The target was a DUF4142 domain-containing protein from Sphingomonas, with the sequence: MKAFLLGATLLAAMTSTAAIADTPTPKEFVGKAGASDTFEIDSAKLMATSKNHAISAFATQMITDHAKSTRLVQSAARADHVRLSKPSLTVGQRTDLTALKAVPNGKTRDDLYVKQQKAAHDDALALMQDYAANGTARHLKMTAGKIAPVVQKHQAMLSTM

The starting binder was a nanobody, numbered sequentially along its chain: QVQLVQSGGGLVQAGGSLRLSCAASVRTGRLFLMGWYRQAPGKQRELVADILSFGSADYADSGKGRFTISRDNAKNTVYLQMNRLKPEDTAVYYCHAIYFPGSPNEAWGQGTQVTVSS

This is the structural model for those sequences.
């Protein structure tokens, strides 16, 4: 009965009911980018000891790349005369980190990490692409444009995990 | 708050099977991680298996390939199917849950004896 199926050409009209968030101010962008990097580094430090080599290798890469991202954002903020402050994790980021710490080391924690990383990188990409397109601070806007492809590379790595 | 009520267990001959059940009564919070621990006389409590709310499961080596954990989120219930039981599986089995919000909260079931005779 299912031996023959005409390939349905799906030309879906994308209708979105999701509200489009306003582009952050330069200070808000620096805060959000810093919080994102802090969350990534803190999570990755925990997962660097995973016995799953794909997980520990990814975590090690996250420490390196997100530390570089923080330095790039801080340098751009200084060039744009945006005052730096210590990043504050969101309630969601704190909850995610707490959850990761609570799961015993093993496959369930690895799988939780990957799930959290996919969501966090979707958010990070949206932030970077929005600021690269619509940001008002020149050096931060350029830096967001440089970081976005790195986030996309991480998403590609996560898609194989 | 979460209360865990266990059922199942008992005496079985080596090679046999048992299924443990653990139902959560949830007043507040969201169940996140559910699992089974066991404690044999004179030994420390050890993880047997756990399962996340989205279905990812892990198993201790001692039961891998013989034990299957599953959960029914609609019923707030976790199950442990134990096949090809060995005398070494004799222990008190405890249901465990971690739930949110806030600092992670945990709940433990009352325990059920599993005895595997040779």
């Amino acid at each position: 009965m299912k031996a023959f199926l005409l390939g349905a050409t799906l030309l879906a009209a994308m209708t979105s009911t999701a509200a489009i968030a306003d582009t952050p101010t330069p200070k808000e962008f620096v805060g959000k980018a810093g919080a994102s990097d802090t969350f990534e580094i803190d999570s990755a430090k925990l997962m660097a000891t995973s016995k799953n080599h794909a997980i520990s290798a990814f975590a090690t890469q996250m420490i390196t790349d997100h530390a570089k991202s923080t330095r790039l954002v801080q340098s751009a903020a200084r060039a744009d005369h945006v005052r730096l402050s210590k990043p504050s994790l969101t309630v969601g980021q704190r909850t995610d980190l707490t959850a990761l710490k609570a799961v015993p080391n093993g496959k369930t924690r690895d799988d939780l990490y990957v799930k959290q990383q996919k969501a966090a990188h979707d958010d990070a990409l949206a932030l970077m692409q929005d600021y690269a397109a619509n940001g008002t601070a020149r050096h931060l806007k350029m830096t967001a444009g440089k970081i976005a492809p790195v986030v996309q590379k991480h998403q590609a790595m996560l898609s194989t995990m | 708050q979460v209360q865990l009520v266990q059922s199942g267990g008992g005496l079985v001959q080596a090679g046999g099977s048992l299924r443990l059940s653990c139902a959560a009564s949830v007043r507040t919070g969201r169940l996140f991680l559910m699992g089974w621990y066991r404690q044999a006389p004179g030994k420390q409590r050890e993880l047997v298996a756990d399962i996340l709310s989205f279905g990812s499961a892990d198993y201790a080596d001692s039961g891998k390939g013989r034990f299957t954990i599953s959960r029914d989120n609609a019923k707030n219930t976790v199950y442990l199917q134990m096949n090809r039981l060995k005398p070494e599986d004799t222990a008190v089995y405890y249901c465990h849950a971690i739930y949110f919000p806030g600092s992670p909260n945990e709940a433990w079931g009352q325990g059920t004896q599993v005895t595997v005779s040779s």

The site was a largely helical patch of the target. The binder's CDR1 residues Phe32 and Leu33 covered nonpolar surface formed by target Ala99, Val103 and Leu112. CDR2 met target Lys107, Thr108, Asp111, Leu112 and Lys115, while CDR3 reached target Thr98, Ala99 and Ala102. All structures and binding outcomes were computed, and none was tested experimentally.

## Design 1

Tyrosine in place of binder Phe32, methionine in place of Asp50 and asparagine in place of Leu52 were predicted to weaken binding greatly. No reliable pose emerged. The edits put polar groups against target Leu112 and removed the carboxylate that hydrogen-bonded to target Thr108, either of which may have been costly.

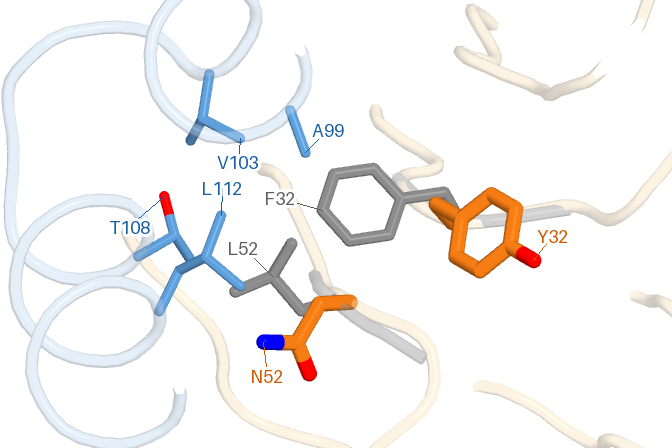
Tyr32 and Asn52 overlaid on the earlier pose near target Ala99, Val103, Thr108 and Leu112, with old side chains gray, new ones orange and target residues blue. In every panel, a dashed line is a polar contact in that particular model; the text follows the consensus of the predictions, so the two can differ.

## Design 2

Tryptophan in place of binder Leu33, phenylalanine in place of Leu52 and tyrosine in place of Pro104 were expected to impair binding severely. The binder could not be placed with confidence. Three rings may have crowded surfaces where smaller residues had met target Val103, Leu112 and Ala102.

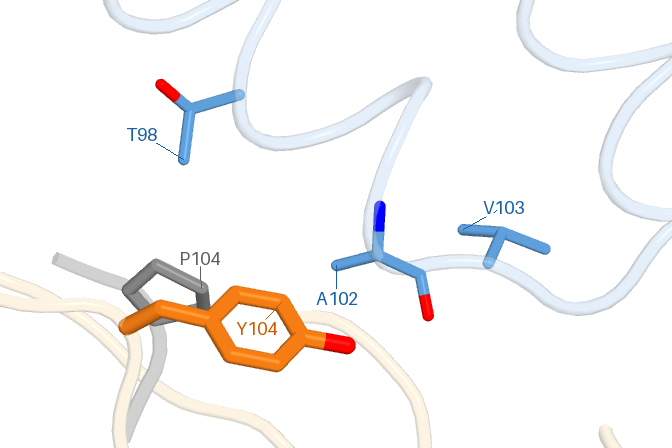
Tyr104 overlaid on the earlier pose near target Thr98, Ala102 and Val103.

## Design 3

Once methionine in place of binder Leu33, tyrosine in place of Phe54 and leucine in place of Asp58 were introduced, the modelled interaction weakened sharply. No dependable pose remained. Leucine could not reproduce the hydrogen bond from Asp58 to the target Lys107 backbone, although that loss was not isolated.

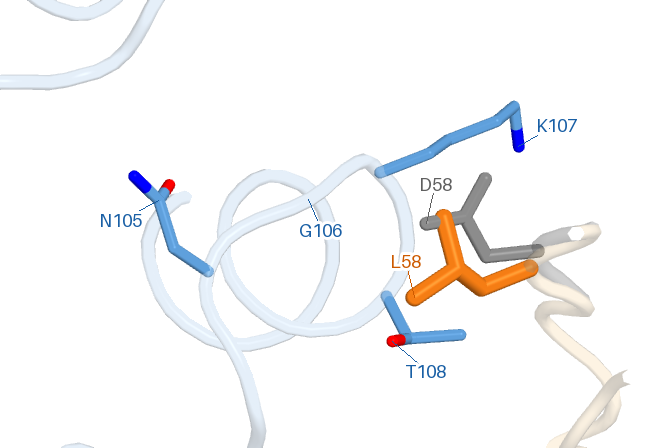
Leu58 overlaid on the earlier pose near target Gly106, Lys107 and Thr108.

## Design 4

This variant carried alanine in place of binder Gly29, leucine in place of Phe32 and glutamine in place of Glu106; predicted affinity fell far below the running best. The pose shifted, and Leu32 touched target Ala99 but lost Val103 and Leu112. Binder Leu33 also left target Val103, and Asp58 left target Thr108. Positions 29 and 106 made no stable contact before or after.

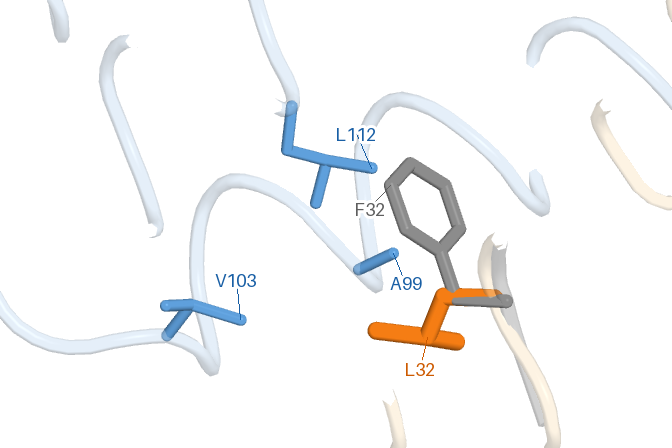
Leu32 near target Ala99, Val103 and Leu112, with the old binder overlaid on the new pose.

## Design 5

With leucine in place of binder Phe32, aspartate in place of Ser53 and threonine in place of Ala57, predicted affinity rose. Here Leu32 retained target Ala99, Val103 and Leu112, so leucine alone seemed not to explain the previous shift. Thr57 gained a backbone hydrogen bond to target Lys107, which alanine had only grazed, perhaps steadying CDR2. Position 53 stayed out of contact, and Asp58 ceased packing against target Thr108. All three edits were carried forward as the running best.

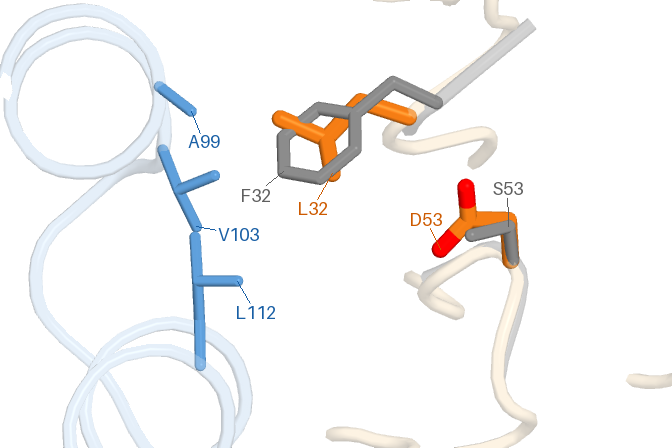
Leu32 and Asp53, shown with target Ala99, Val103 and Leu112.

## Design 6

Versus the running best, a design with valine in place of binder Leu33, asparagine in place of Asp58 and leucine in place of Ile98 was predicted to bind about equally well. Asn58 traded the hydrogen bond with target Lys107 for one with Thr108. Val33 settled against target Thr108, and Leu98 added target Val103 to Ala102. These conservative edits brought no net gain and were not kept.

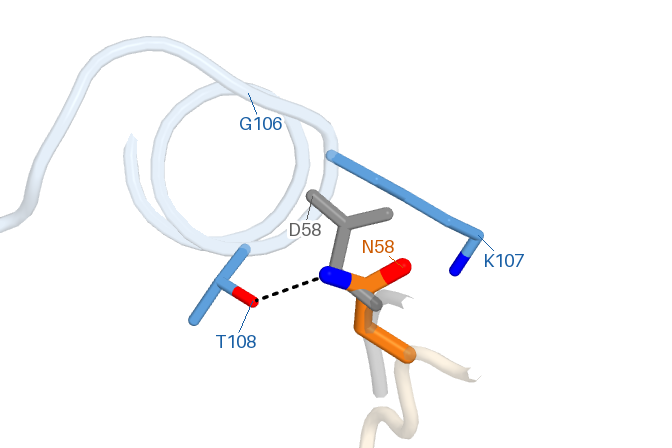
Asn58 beside target Gly106, Lys107 and Thr108.

## Design 7

Phenylalanine in place of binder Leu32, glutamate in place of Leu52 and serine in place of Asp58 greatly weakened predicted binding. No convincing pose was found. Phenylalanine had fitted at the start, making glutamate a likelier cause: it brought charge against target Leu112 and near the like-charged Asp111.

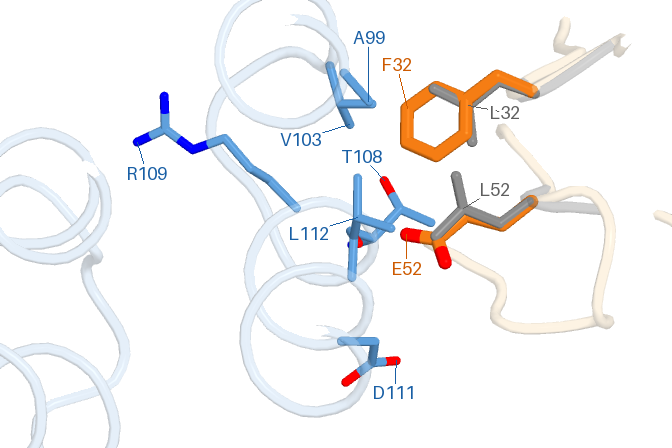
Phe32 and Glu52 overlaid on the earlier pose near target Ala99, Val103, Thr108, Asp111 and Leu112.

## Design 8

Tyrosine in place of binder Asp50, glycine in place of Ser56 and leucine in place of Phe100 were expected to reduce binding drastically. The pose became uncertain. The edits removed the side chains that hydrogen-bonded to target Thr108 and Asp111, plausibly unmooring CDR2, along with the ring covering target Thr98 and Ala99.

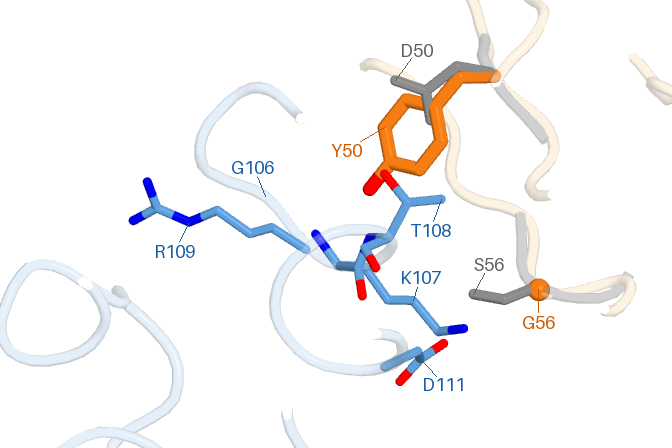
Tyr50 and Gly56 overlaid on the earlier pose near target Lys107, Thr108 and Asp111.

## Design 9

Once phenylalanine in place of binder Leu33, phenylalanine in place of Leu52 and isoleucine in place of Ser56 were introduced, the computed interaction became far weaker. No trustworthy pose resulted. Isoleucine offered target Asp111 no hydroxyl, and the rings may have been too bulky around target Thr108.

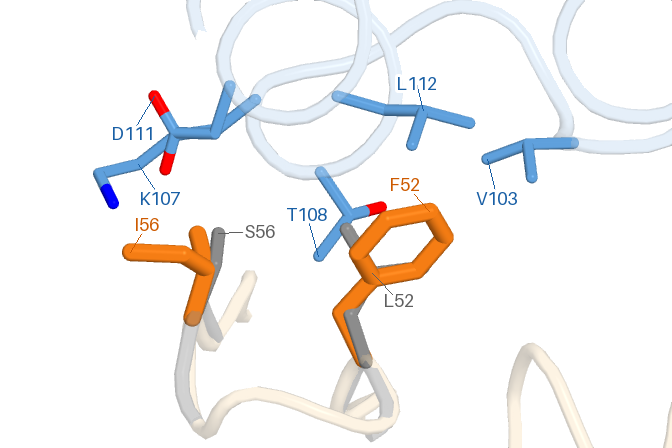
Phe52 and Ile56 overlaid on the earlier pose near target Thr108, Asp111 and Leu112.

## Design 10

This variant had histidine in place of binder Asp50 and tryptophan in place of both Asp58 and Ile98; predicted affinity decreased steeply. The binder had no well-defined placement. Large rings probably suited neither the short hydrogen-bonding positions at target Lys107 and Thr108 nor the space over target Ala102.

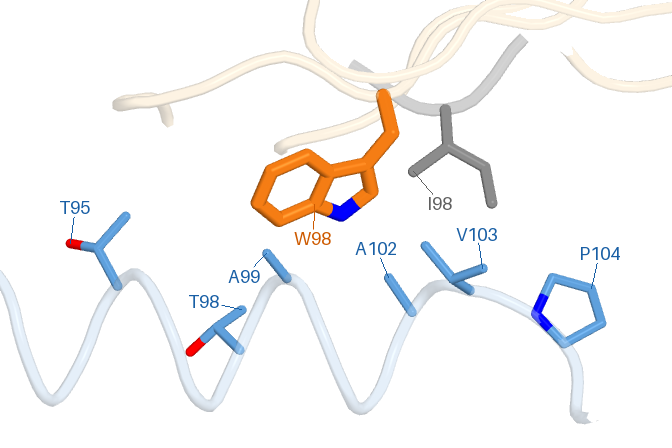
Trp98 with target Ala99, Ala102 and Val103.

## Design 11

With isoleucine in place of binder Leu32, phenylalanine in place of Ile98 and tryptophan in place of Phe100, predicted affinity fell markedly. Phe98 added target Ala99, and Trp100 left Ala99 while gaining a hydrogen bond to target Thr95. Ile32, however, kept only target Ala99. The new CDR3 contacts apparently could not offset the loss of target Val103 and Leu112.

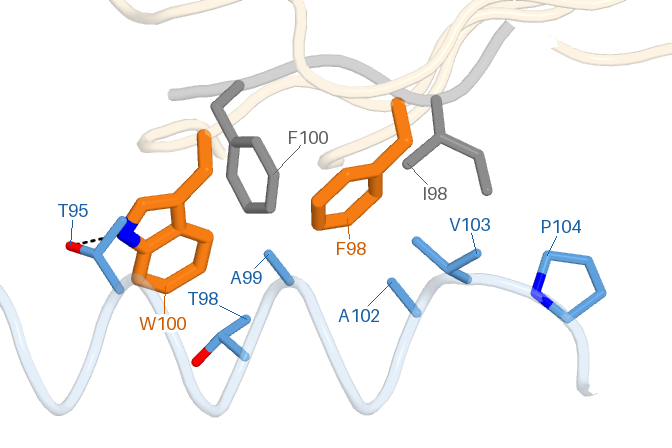
Trp100 and Phe98 near target Thr95, Thr98, Ala99 and Ala102.

## Design 12

Versus the running best, a design with isoleucine in place of binder Leu52, alanine in place of Asp58 and methionine in place of Phe100 had similar predicted binding. Ile52 held target Leu112, and Met100 preserved packing on target Thr98 and Ala99. Ala58 lost the hydrogen bond to target Lys107, and positions 50 and 52 stopped packing on target Thr108. These contacts thus seemed dispensable here, but the edits were not retained.

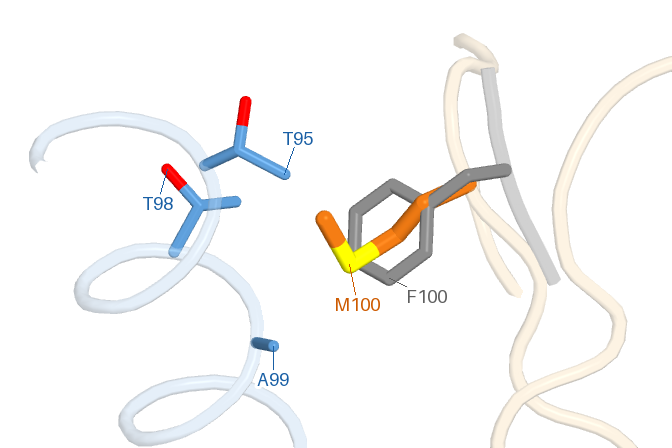
Met100 beside target Thr95, Thr98 and Ala99.

## Design 13

Glutamine in place of binder Leu32, glycine in place of Phe100 and serine in place of Pro104 weakened modelled binding substantially. Polar Gln32 lost target Val103 and Leu112, Gly100 gave up target Thr98 and Ala99, and position 104 remained out of contact. Reduced nonpolar coverage was the likely cause.

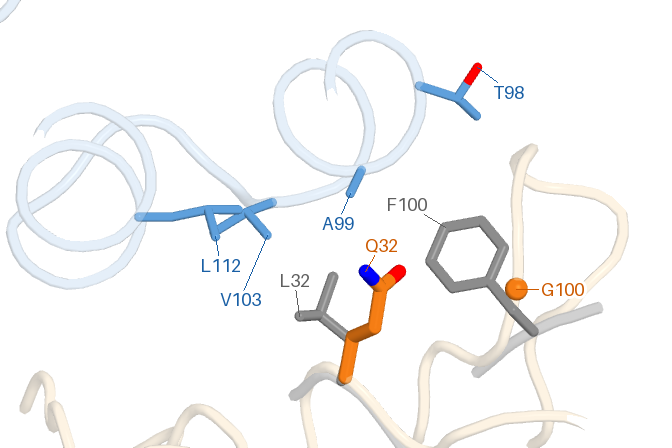
Gln32 and Gly100 near target Thr98, Ala99, Val103 and Leu112.

## Design 14

Asparagine in place of binder Asp58, alanine in place of Pro101 and valine in place of Pro104 were expected to improve binding. Val104 gained packing on target Thr98, while Phe100 moved from Thr98 to target Thr95, and Leu33 now rested against target Pro104 and Thr108. Ala101 made no steady contact. Asn58 again hydrogen-bonded to target Thr108, as in design 6, which had brought no gain, so replacing the rigid prolines may have helped CDR3 settle. This became the running best.

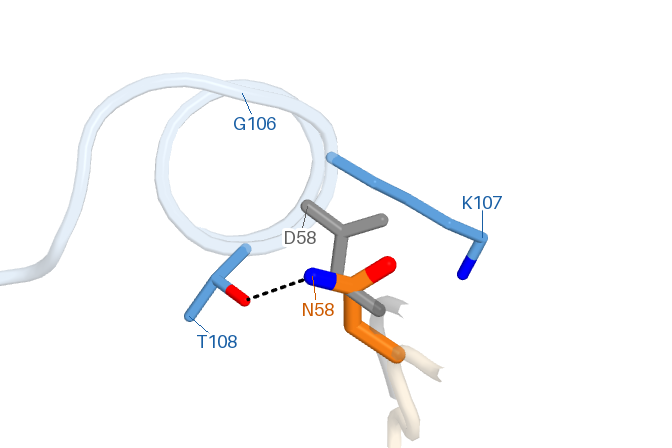
Asn58 alongside target Gly106, Lys107 and Thr108.

## Design 15

Once threonine in place of binder Leu33, proline in place of Phe54 and serine in place of Asn58 were introduced, the predicted interaction weakened greatly. No credible pose survived. Smaller side chains probably uncovered target Val103, Leu112 and Lys115, and proline may have distorted CDR2.

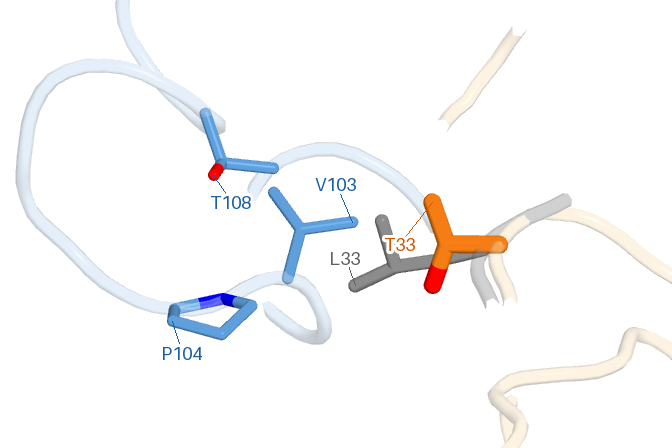
Thr33 overlaid on the earlier pose near target Val103, Pro104 and Thr108.

## The resulting binder

Design 14 was best overall, with a confidently modelled interface and far better predicted binding than the start. It carried Leu32, Asp53, Thr57, Asn58, Ala101 and Val104, giving the sequence: QVQLVQSGGGLVQAGGSLRLSCAASVRTGRLLLMGWYRQAPGKQRELVADILDFGSTNYADSGKGRFTISRDNAKNTVYLQMNRLKPEDTAVYYCHAIYFAGSVNEAWGQGTQVTVSS

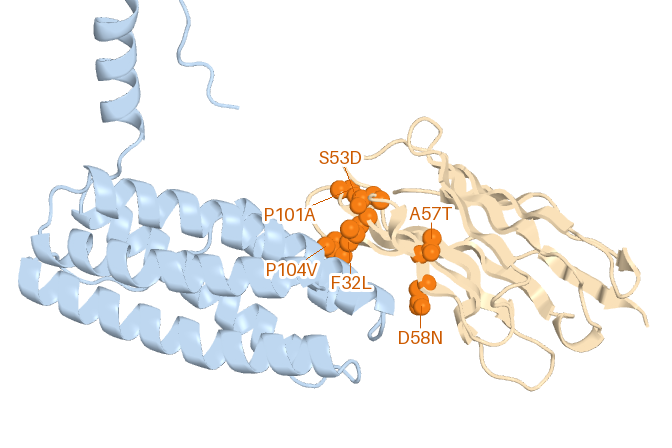
The final complex, with the target pale blue, the binder pale orange and side chains differing from the start as orange spheres.

The predictions favored moderately sized nonpolar side chains at binder positions 32, 33 and 52, covering target Ala99, Val103 and Leu112, with Phe54 alongside. They also favored keeping binder Asp50 and Ser56 as hydrogen-bond partners for target Thr108 and Asp111, and the backbone bond from Thr57 to target Lys107. Position 58 accepted aspartate, asparagine or alanine. In CDR3, hydrophobic residues at 98, 100 and 104 suited the target helix from Thr95 to Ala102. Disfavored designs included those with rings at 33, 50, 52 or 98, polar residues at 32 or 52, or glycine at 100, although the grouped edits left each individual effect an inference.